Designing a minibinder against a Rhodobacterales cold-shock protein

The starting design is a 73-residue minibinder that lays its first and third helices against a cold-shock protein from Rhodobacterales. Every statement about binding rests on a prediction, with structures and outcomes alike computed rather than measured.

Target: MRAGQEVKPHPAILHGEIVELEPELGYGFLRADDGQEVYFQKDGLVTGAWADLAVGARLRFREQDGEKGPFAVDVAPAAA

Starting design: NEEEKYEKQIEEFRDYLFELRFRRRRGLAPPDQEEFESRIRFLEEEIKKNPKLPLFKKLLKKLKSYRKIFFGQ

Structure prediction before any mutation:
Amino acid sequence: MRAGQEVKPHPAILHGEIVELEPELGYGFLRADDGQEVYFQKDGLVTGAWADLAVGARLRFREQDGEKGPFAVDVAPAAA
Amino acid sequence: NEEEKYEKQIEEFRDYLFELRFRRRRGLAPPDQEEFESRIRFLEEEIKKNPKLPLFKKLLKKLKSYRKIFFGQ
């Protein structure tokens, strides 16, 4: 996959809330706690079920710099 | 599911939708119009061949909303 190839993610674990989701197309955007909007995909979800995600759900993730903006890797539902 | 054979194309469209949202949100130049329209034509042709392609129909609807944003169409 072109995006994220050979780019190392930042080590910090970040948190955010899903603000846009296209469940059938397999992508969405979250608003990180620092206010930045971050793209994520179904492939980036490392735990939990994609089908259980909804707008408003909180995620934990690591951020990876990308040509089109930041995107999330190692995405997981935040423990309540 | 009849759309399973299109997983690579759907992934490519997802990447393109990310780019389009980025361009819109940052106020950047519109995408190349010929490239944009070729993606719409591809989806329309595939839907004509097989009307049971709900993800392609959803992709087409999203692209048409961006066409209005970037090109007034």

The binder's helix 1 crosses the target's strands, meeting aromatic Tyr27, Phe29 and Tyr39, acidic Glu20 and Glu37, and the loop around Lys68. Helix 3 sits against target Glu22, Glu24 and Leu25. All substitutions are in the binder, and each trial is compared with the running best, initially the starting design.

Problem 1. Binder Glu11, in helix 1, touches target Met1 and lies near Asp43. What does Glu11→Leu do?

Solution. It brings a predicted gain and is kept. Leu11 makes no lasting target contact, while binder Asp15 gains a salt bridge to target Lys68. Removing repulsion between neighbouring acids probably helps.

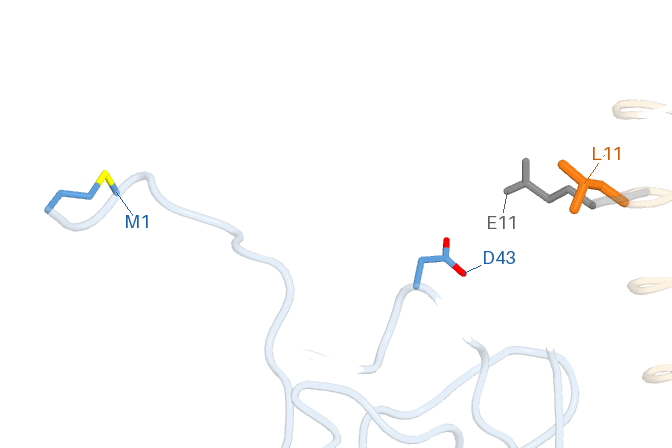
Glu11→Leu near target Met1 and Asp43, with the old side chain gray, the new one orange and target residues blue. The close-ups each come from a single predicted structure, whose polar contacts are dashed; the description keeps to bonds found in a majority of the models.

Problem 2. Binder Arg25, in helix 1, forms a salt bridge with target Glu37. How does Arg25→Ser fare?

Solution. The modelled interface holds about level, and the running best stays. Ser25 only grazes Glu37, but binder Leu17 gains contact with target Tyr27, and binder Phe18 with target Gly69 and Phe71. This packing may offset the lost bridge.

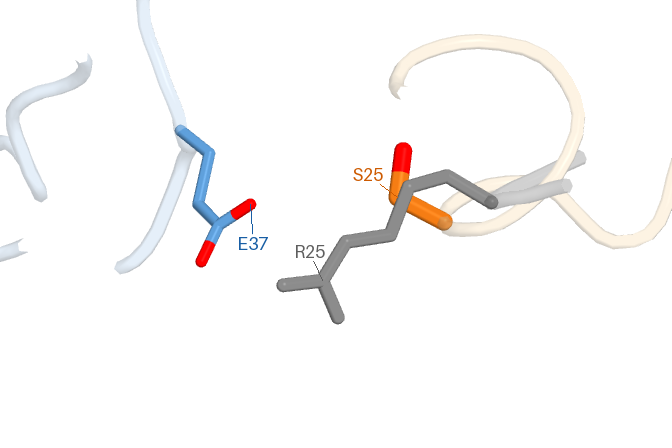
Arg25→Ser beside target Glu37.

Problem 3. In helix 1, binder Ile10 has no steady target contact, Leu17 brushes target Tyr27, and Arg21 bridges to target Glu20 and Glu37 while resting on Phe29. What follows from Ile10→Leu + Leu17→Arg + Arg21→Glu?

Solution. The predicted loss is large, and the set is dropped. The binder can no longer be placed reliably. An acid facing the target's glutamates is a plausible cause, though the trial does not isolate it.

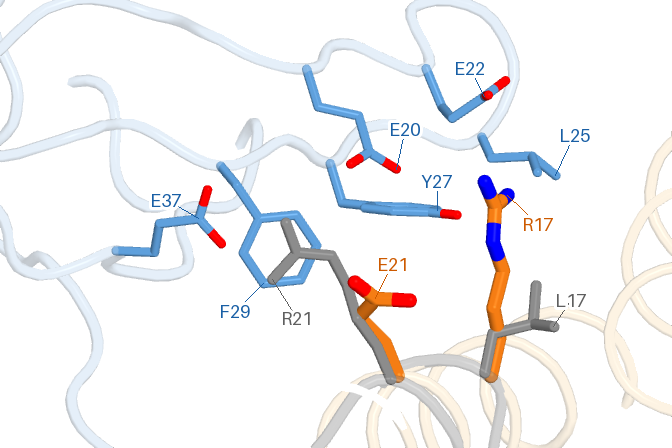
Arg21→Glu and Leu17→Arg, laid onto the earlier design's pose, near target Glu20, Tyr27, Phe29 and Glu37.

Problem 4. In helix 3, binder Leu55 and Lys58 touch target Glu24 and Leu25. Lys58 also pairs with that glutamate, and binder Lys62 with target Glu22. What comes of Leu55→Lys + Lys58→Arg + Lys62→Leu?

Solution. The modelled interface improves, and all three are carried forward. Lys55 retains the leucine's contacts, Arg58 bridges to Glu22 while touching Leu25, and Leu62 rests against Glu22. Binder Asp15 loses its bridge to target Lys68. Arginine may be better placed to serve Glu22, but the credit belongs to the set.

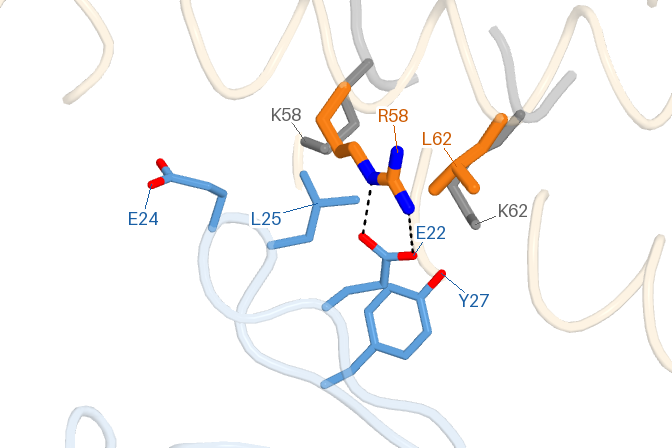
Lys58→Arg and Lys62→Leu with target Glu22, Glu24, Leu25 and Tyr27.

Problem 5. Binder Asn1 begins the chain in a loop, with no regular target contact. Does Asn1→Ser matter?

Solution. The prediction is essentially unchanged, so Asn1 stays. Serine finds no partner either, which probably explains the indifference.

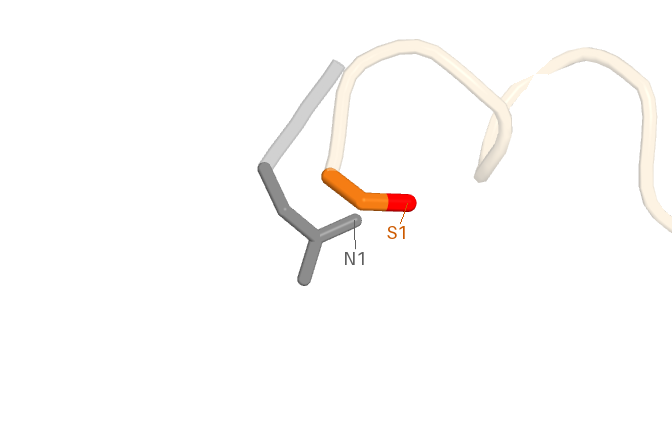
Asn1→Ser, with no target residue close enough to draw.

Problem 6. Binder Phe18, in helix 1, lies against target Phe29, Tyr39 and Lys68. What is the effect of Phe18→Val?

Solution. A predicted gain makes this the running best. Val18 nestles against target Tyr27, Phe29 and Tyr39, suggesting that a compact, branched side chain fits this aromatic patch better than another ring. Binder Arg25 also comes close to the like charge of target Arg31.

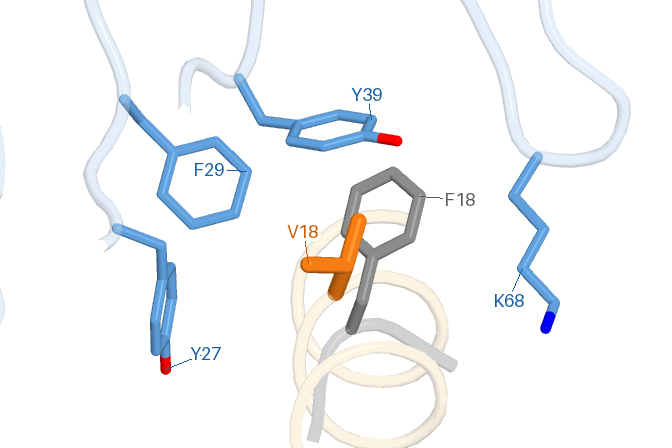
Phe18→Val among target Tyr27, Phe29, Tyr39 and Lys68.

Problem 7. Binder Arg21 still pairs with target Glu20 and Glu37 and lies on Phe29. What happens with Arg21→Gln?

Solution. The modelled interface deteriorates, and arginine is retained. Gln21 keeps only the Phe29 contact, although binder Arg25 gains packing against Glu37. A shorter, neutral side chain apparently cannot replace the charge pairing.

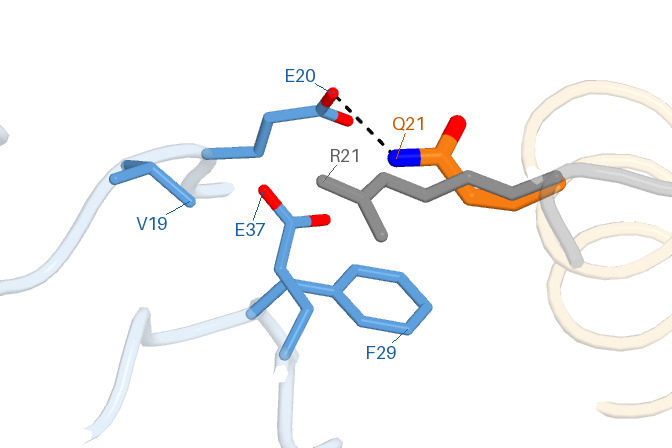
Arg21→Gln near target Val19, Glu20, Phe29 and Glu37.

Problem 8. Binder Arg25 now bridges to target Glu37 while sitting near target Arg31. What does Arg25→Ser do in this setting?

Solution. This time there is a predicted gain, and serine is adopted. Ser25 hardly reaches Glu37, but binder Asp15 regains its bridge to target Lys68, binder Val18 touches that lysine, and binder Phe22 meets target Phe29. Relief of repulsion from Arg31, which arose with Val18, may explain why the same substitution fares differently than in trial 2.

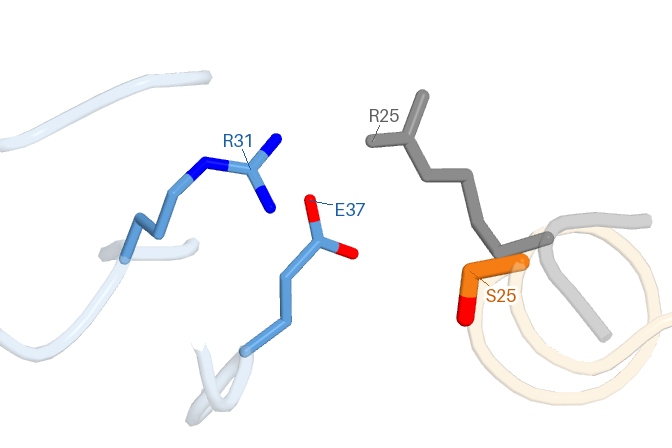
Arg25→Ser with target Arg31 and Glu37.

Problem 9. Binder Arg14, in helix 1, touches target Leu25 and Tyr27 and hydrogen-bonds to the Leu25 backbone and Gln41. Binder Val18 contacts the target's aromatic patch and Lys68. How does Arg14→Gln + Val18→Met turn out?

Solution. The pair gives a large predicted loss and is discarded. No dependable binding pose emerges. Methionine may fit poorly where valine sits, or glutamine may be a poor neighbour for Tyr27, but their effects cannot be separated.

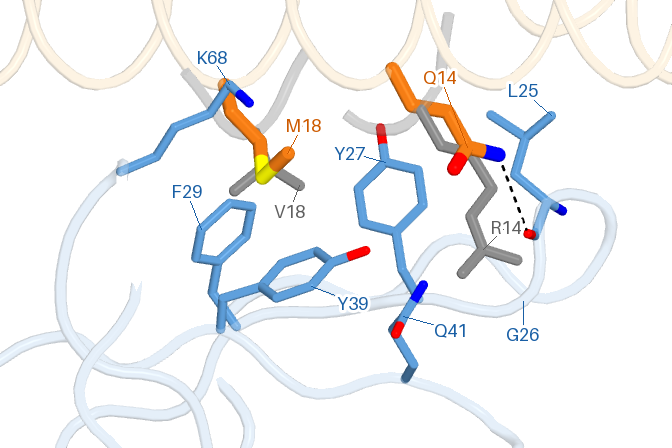
Arg14→Gln and Val18→Met near target Leu25, Tyr27, Phe29, Tyr39, Gln41 and Lys68.

Problem 10. Binder Arg14 has those same contacts, and binder Lys55 touches target Leu25. Binder Phe22, in helix 1, spans target Phe29, Tyr39, Lys68, Gly69 and Pro70. What results from Arg14→Asp + Phe22→Leu + Lys55→Met?

Solution. The modelled interface deteriorates sharply, so the running best stands. The binder's placement becomes uncertain. Losing the broad ring at 22 or bringing an acid to an acidic surface could be responsible, though neither is tested alone.

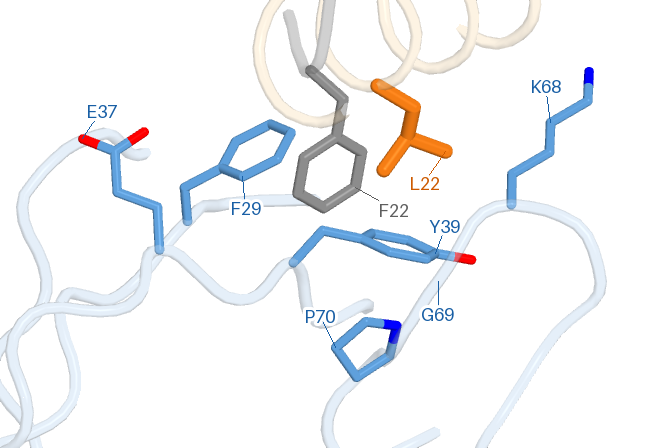
Phe22→Leu with target Phe29, Tyr39, Lys68, Gly69 and Pro70.

Problem 11. Binder Leu17 makes only glancing contact with target Tyr27. What does Leu17→Phe bring?

Solution. It brings a large predicted loss and is rejected. Phe17 engages Tyr27 no better, while binder Arg14, Val18 and Phe22 lose packing against target Leu25, Tyr27 and Tyr39, respectively. The bulkier ring probably disturbs how helix 1 is seated.

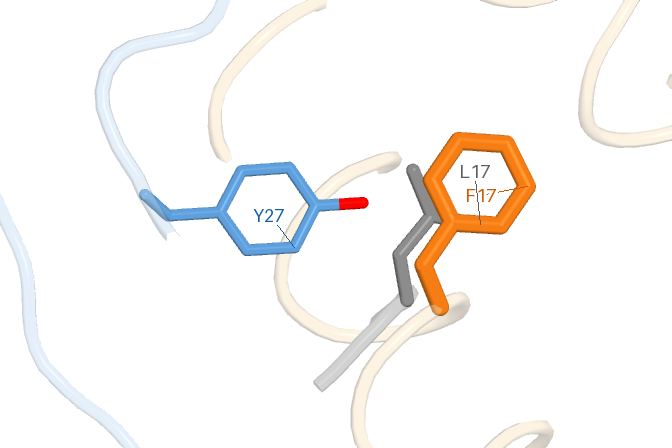
Leu17→Phe beside target Tyr27.

Problem 12. Binder Arg14 engages target Leu25, Tyr27 and Gln41, and binder Leu62 leans on target Glu22. How does Arg14→Lys + Leu62→Lys compare?

Solution. A large predicted loss leaves the running best in place. Lys14 keeps the backbone hydrogen bond and Tyr27 contact but loses the Gln41 bond and Leu25 packing, and binder Val18 parts from target Lys68. Lys62 forms salt bridges with target Glu20 and Glu22. Lost packing may outweigh added charge pairs, though either substitution could be at fault.

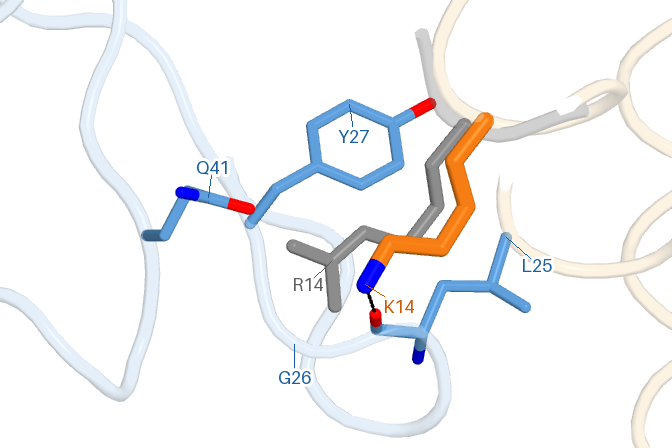
Arg14→Lys near target Leu25, Gly26, Tyr27 and Gln41.

Problem 13. Binder Val18 sits on the target's aromatic patch and Lys68, binder Arg24 in helix 1 pairs with target Glu20, and binder Lys55 touches target Leu25. What about Val18→Ile + Arg24→Leu + Lys55→Leu?

Solution. The prediction scarcely moves, and the set is not adopted. Ile18 preserves valine's contacts, Leu24 has no stable partner, and Leu55 touches target Glu24. Isoleucine seems tolerated and the Arg24 bridge dispensable, unless opposing effects cancel.

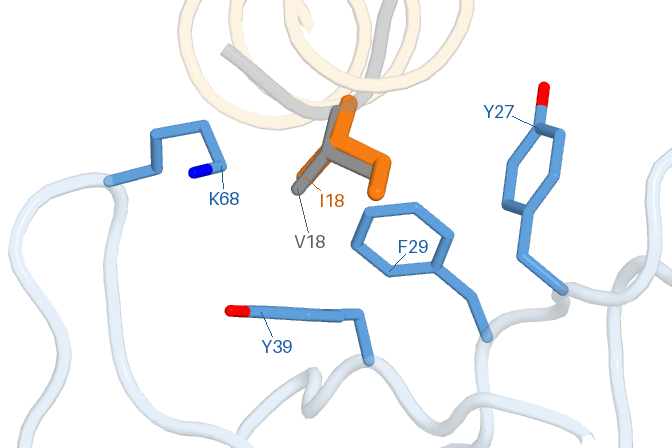
Val18→Ile among target Tyr27, Phe29, Tyr39 and Lys68.

Problem 14. Binder Arg58 bridges to target Glu22 and rests against Leu25. Where does Arg58→Asn lead?

Solution. The result is a predicted loss, so Arg58 remains. Asn58 still touches Leu25 but has no charge to offer Glu22, making the missing salt bridge the likely cause.

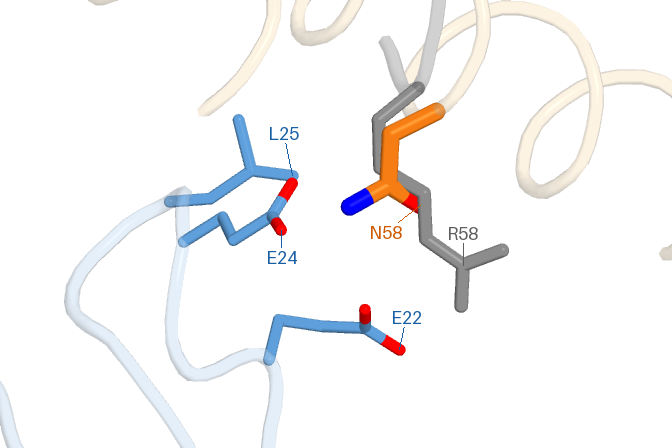
Arg58→Asn with target Glu22, Glu24 and Leu25.

Problem 15. Binder Arg14 hydrogen-bonds to target Gln41 and the Leu25 backbone and lies against Leu25 and Tyr27. Binder Leu59, in helix 3, also touches Leu25. What does Arg14→Val + Leu59→Ile do?

Solution. The modelled interface improves, and both join the running best. Val14 contacts Tyr27, Ile59 stays on Leu25, and binder Leu17 now settles against Tyr27. Arginine's hydrogen bonds are thus not essential here. Closer nonpolar packing may more than replace them, although neither substitution can claim the gain alone.

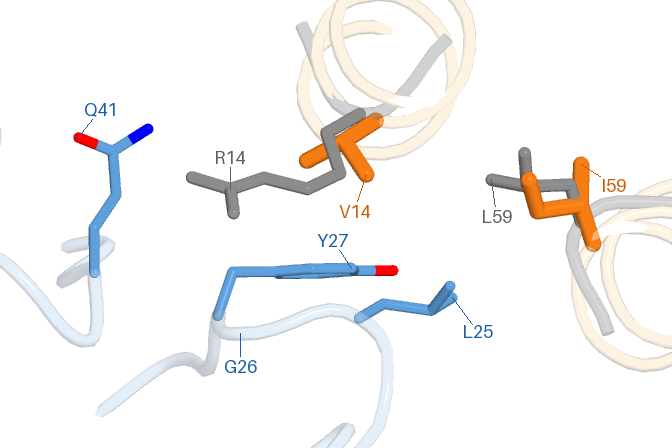
Arg14→Val and Leu59→Ile near target Leu25, Gly26, Tyr27 and Gln41.

Problem 16. Neither binder Lys5, in a loop, nor binder Phe13, in helix 1, consistently touches the target. What is the effect of Lys5→Arg + Phe13→Leu?

Solution. There is no clear predicted change, and the pair is left behind. Neither new residue engages the target, which is probably why little shifts.

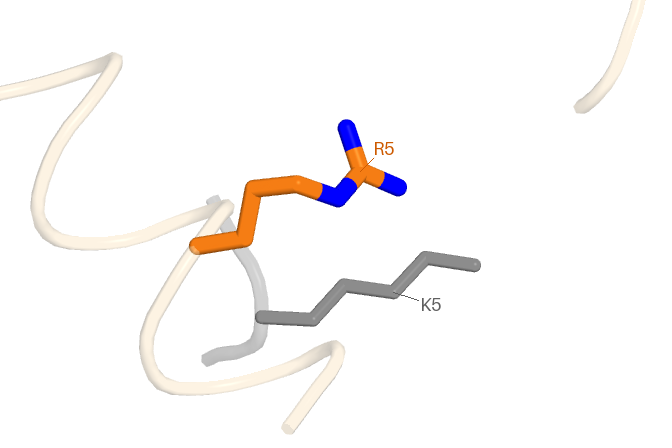
Lys5→Arg, with the old binder laid onto the new pose and no target residue near enough to draw.

Problem 17. Binder Arg21 links target Glu20 and Glu37 while touching Phe29. How does Arg21→Ile fare?

Solution. The modelled interface deteriorates greatly, and Arg21 is kept. Ile21 touches target Tyr27 and Phe29, but the salt bridges vanish, and binder Leu17 and Val18 lose contact with Tyr27. As with glutamine, packing alone seems unable to replace a positive charge here.

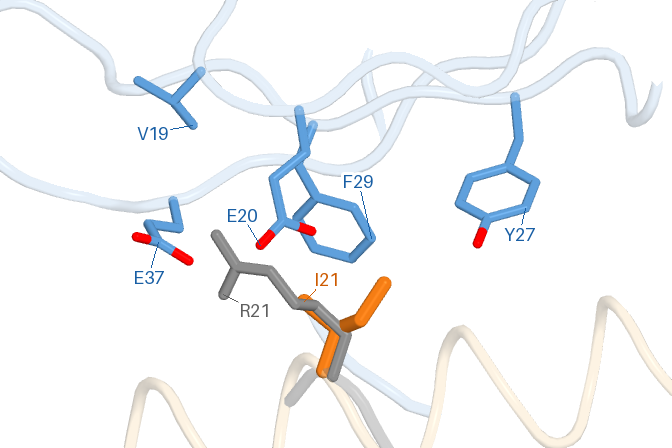
Arg21→Ile near target Val19, Glu20, Tyr27, Phe29 and Glu37.

The overall best is the design from trial 15, a large predicted gain over the start with a confidently modelled interface. It carries Glu11→Leu + Arg14→Val + Phe18→Val + Arg25→Ser + Leu55→Lys + Lys58→Arg + Leu59→Ile + Lys62→Leu.

Final design: NEEEKYEKQILEFVDYLVELRFRRSRGLAPPDQEEFESRIRFLEEEIKKNPKLPKFKRILKLLKSYRKIFFGQ

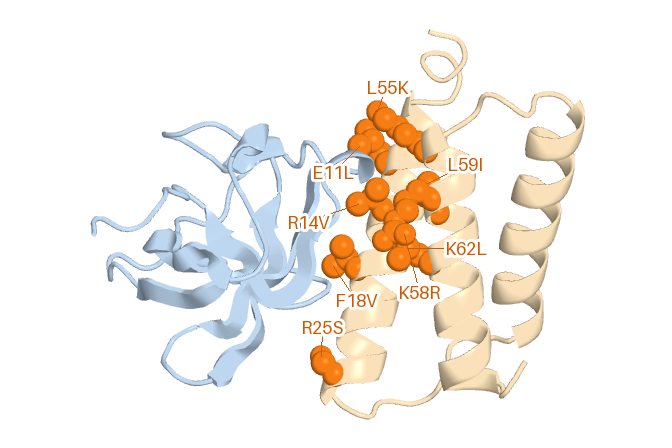
The whole final complex, with the target pale blue, the binder pale orange and side chains that differ from the start as orange spheres.

The predictions favor a binder that covers the target's aromatic patch with nonpolar side chains and meets the surrounding glutamates with well-placed arginines. On helix 1, that means compact, branched residues at 14 and 18, leucine at 17 and, most clearly, Arg21 facing target Glu20 and Glu37. Binder Phe22 and Asp15 engage the target's Lys68 loop, though neither is tested alone. On helix 3, the favored arrangement has Arg58 paired with target Glu22, Leu62 alongside, and Lys55 and Ile59 against target Leu25.

The predictions disfavor aromatic bulk at binder positions 17 and 18 and removal of the positive charge at 21 or 58. They also appear to disfavor like charges across the interface, such as an acid at 11 near target Asp43 or an arginine at 25 when it approaches target Arg31.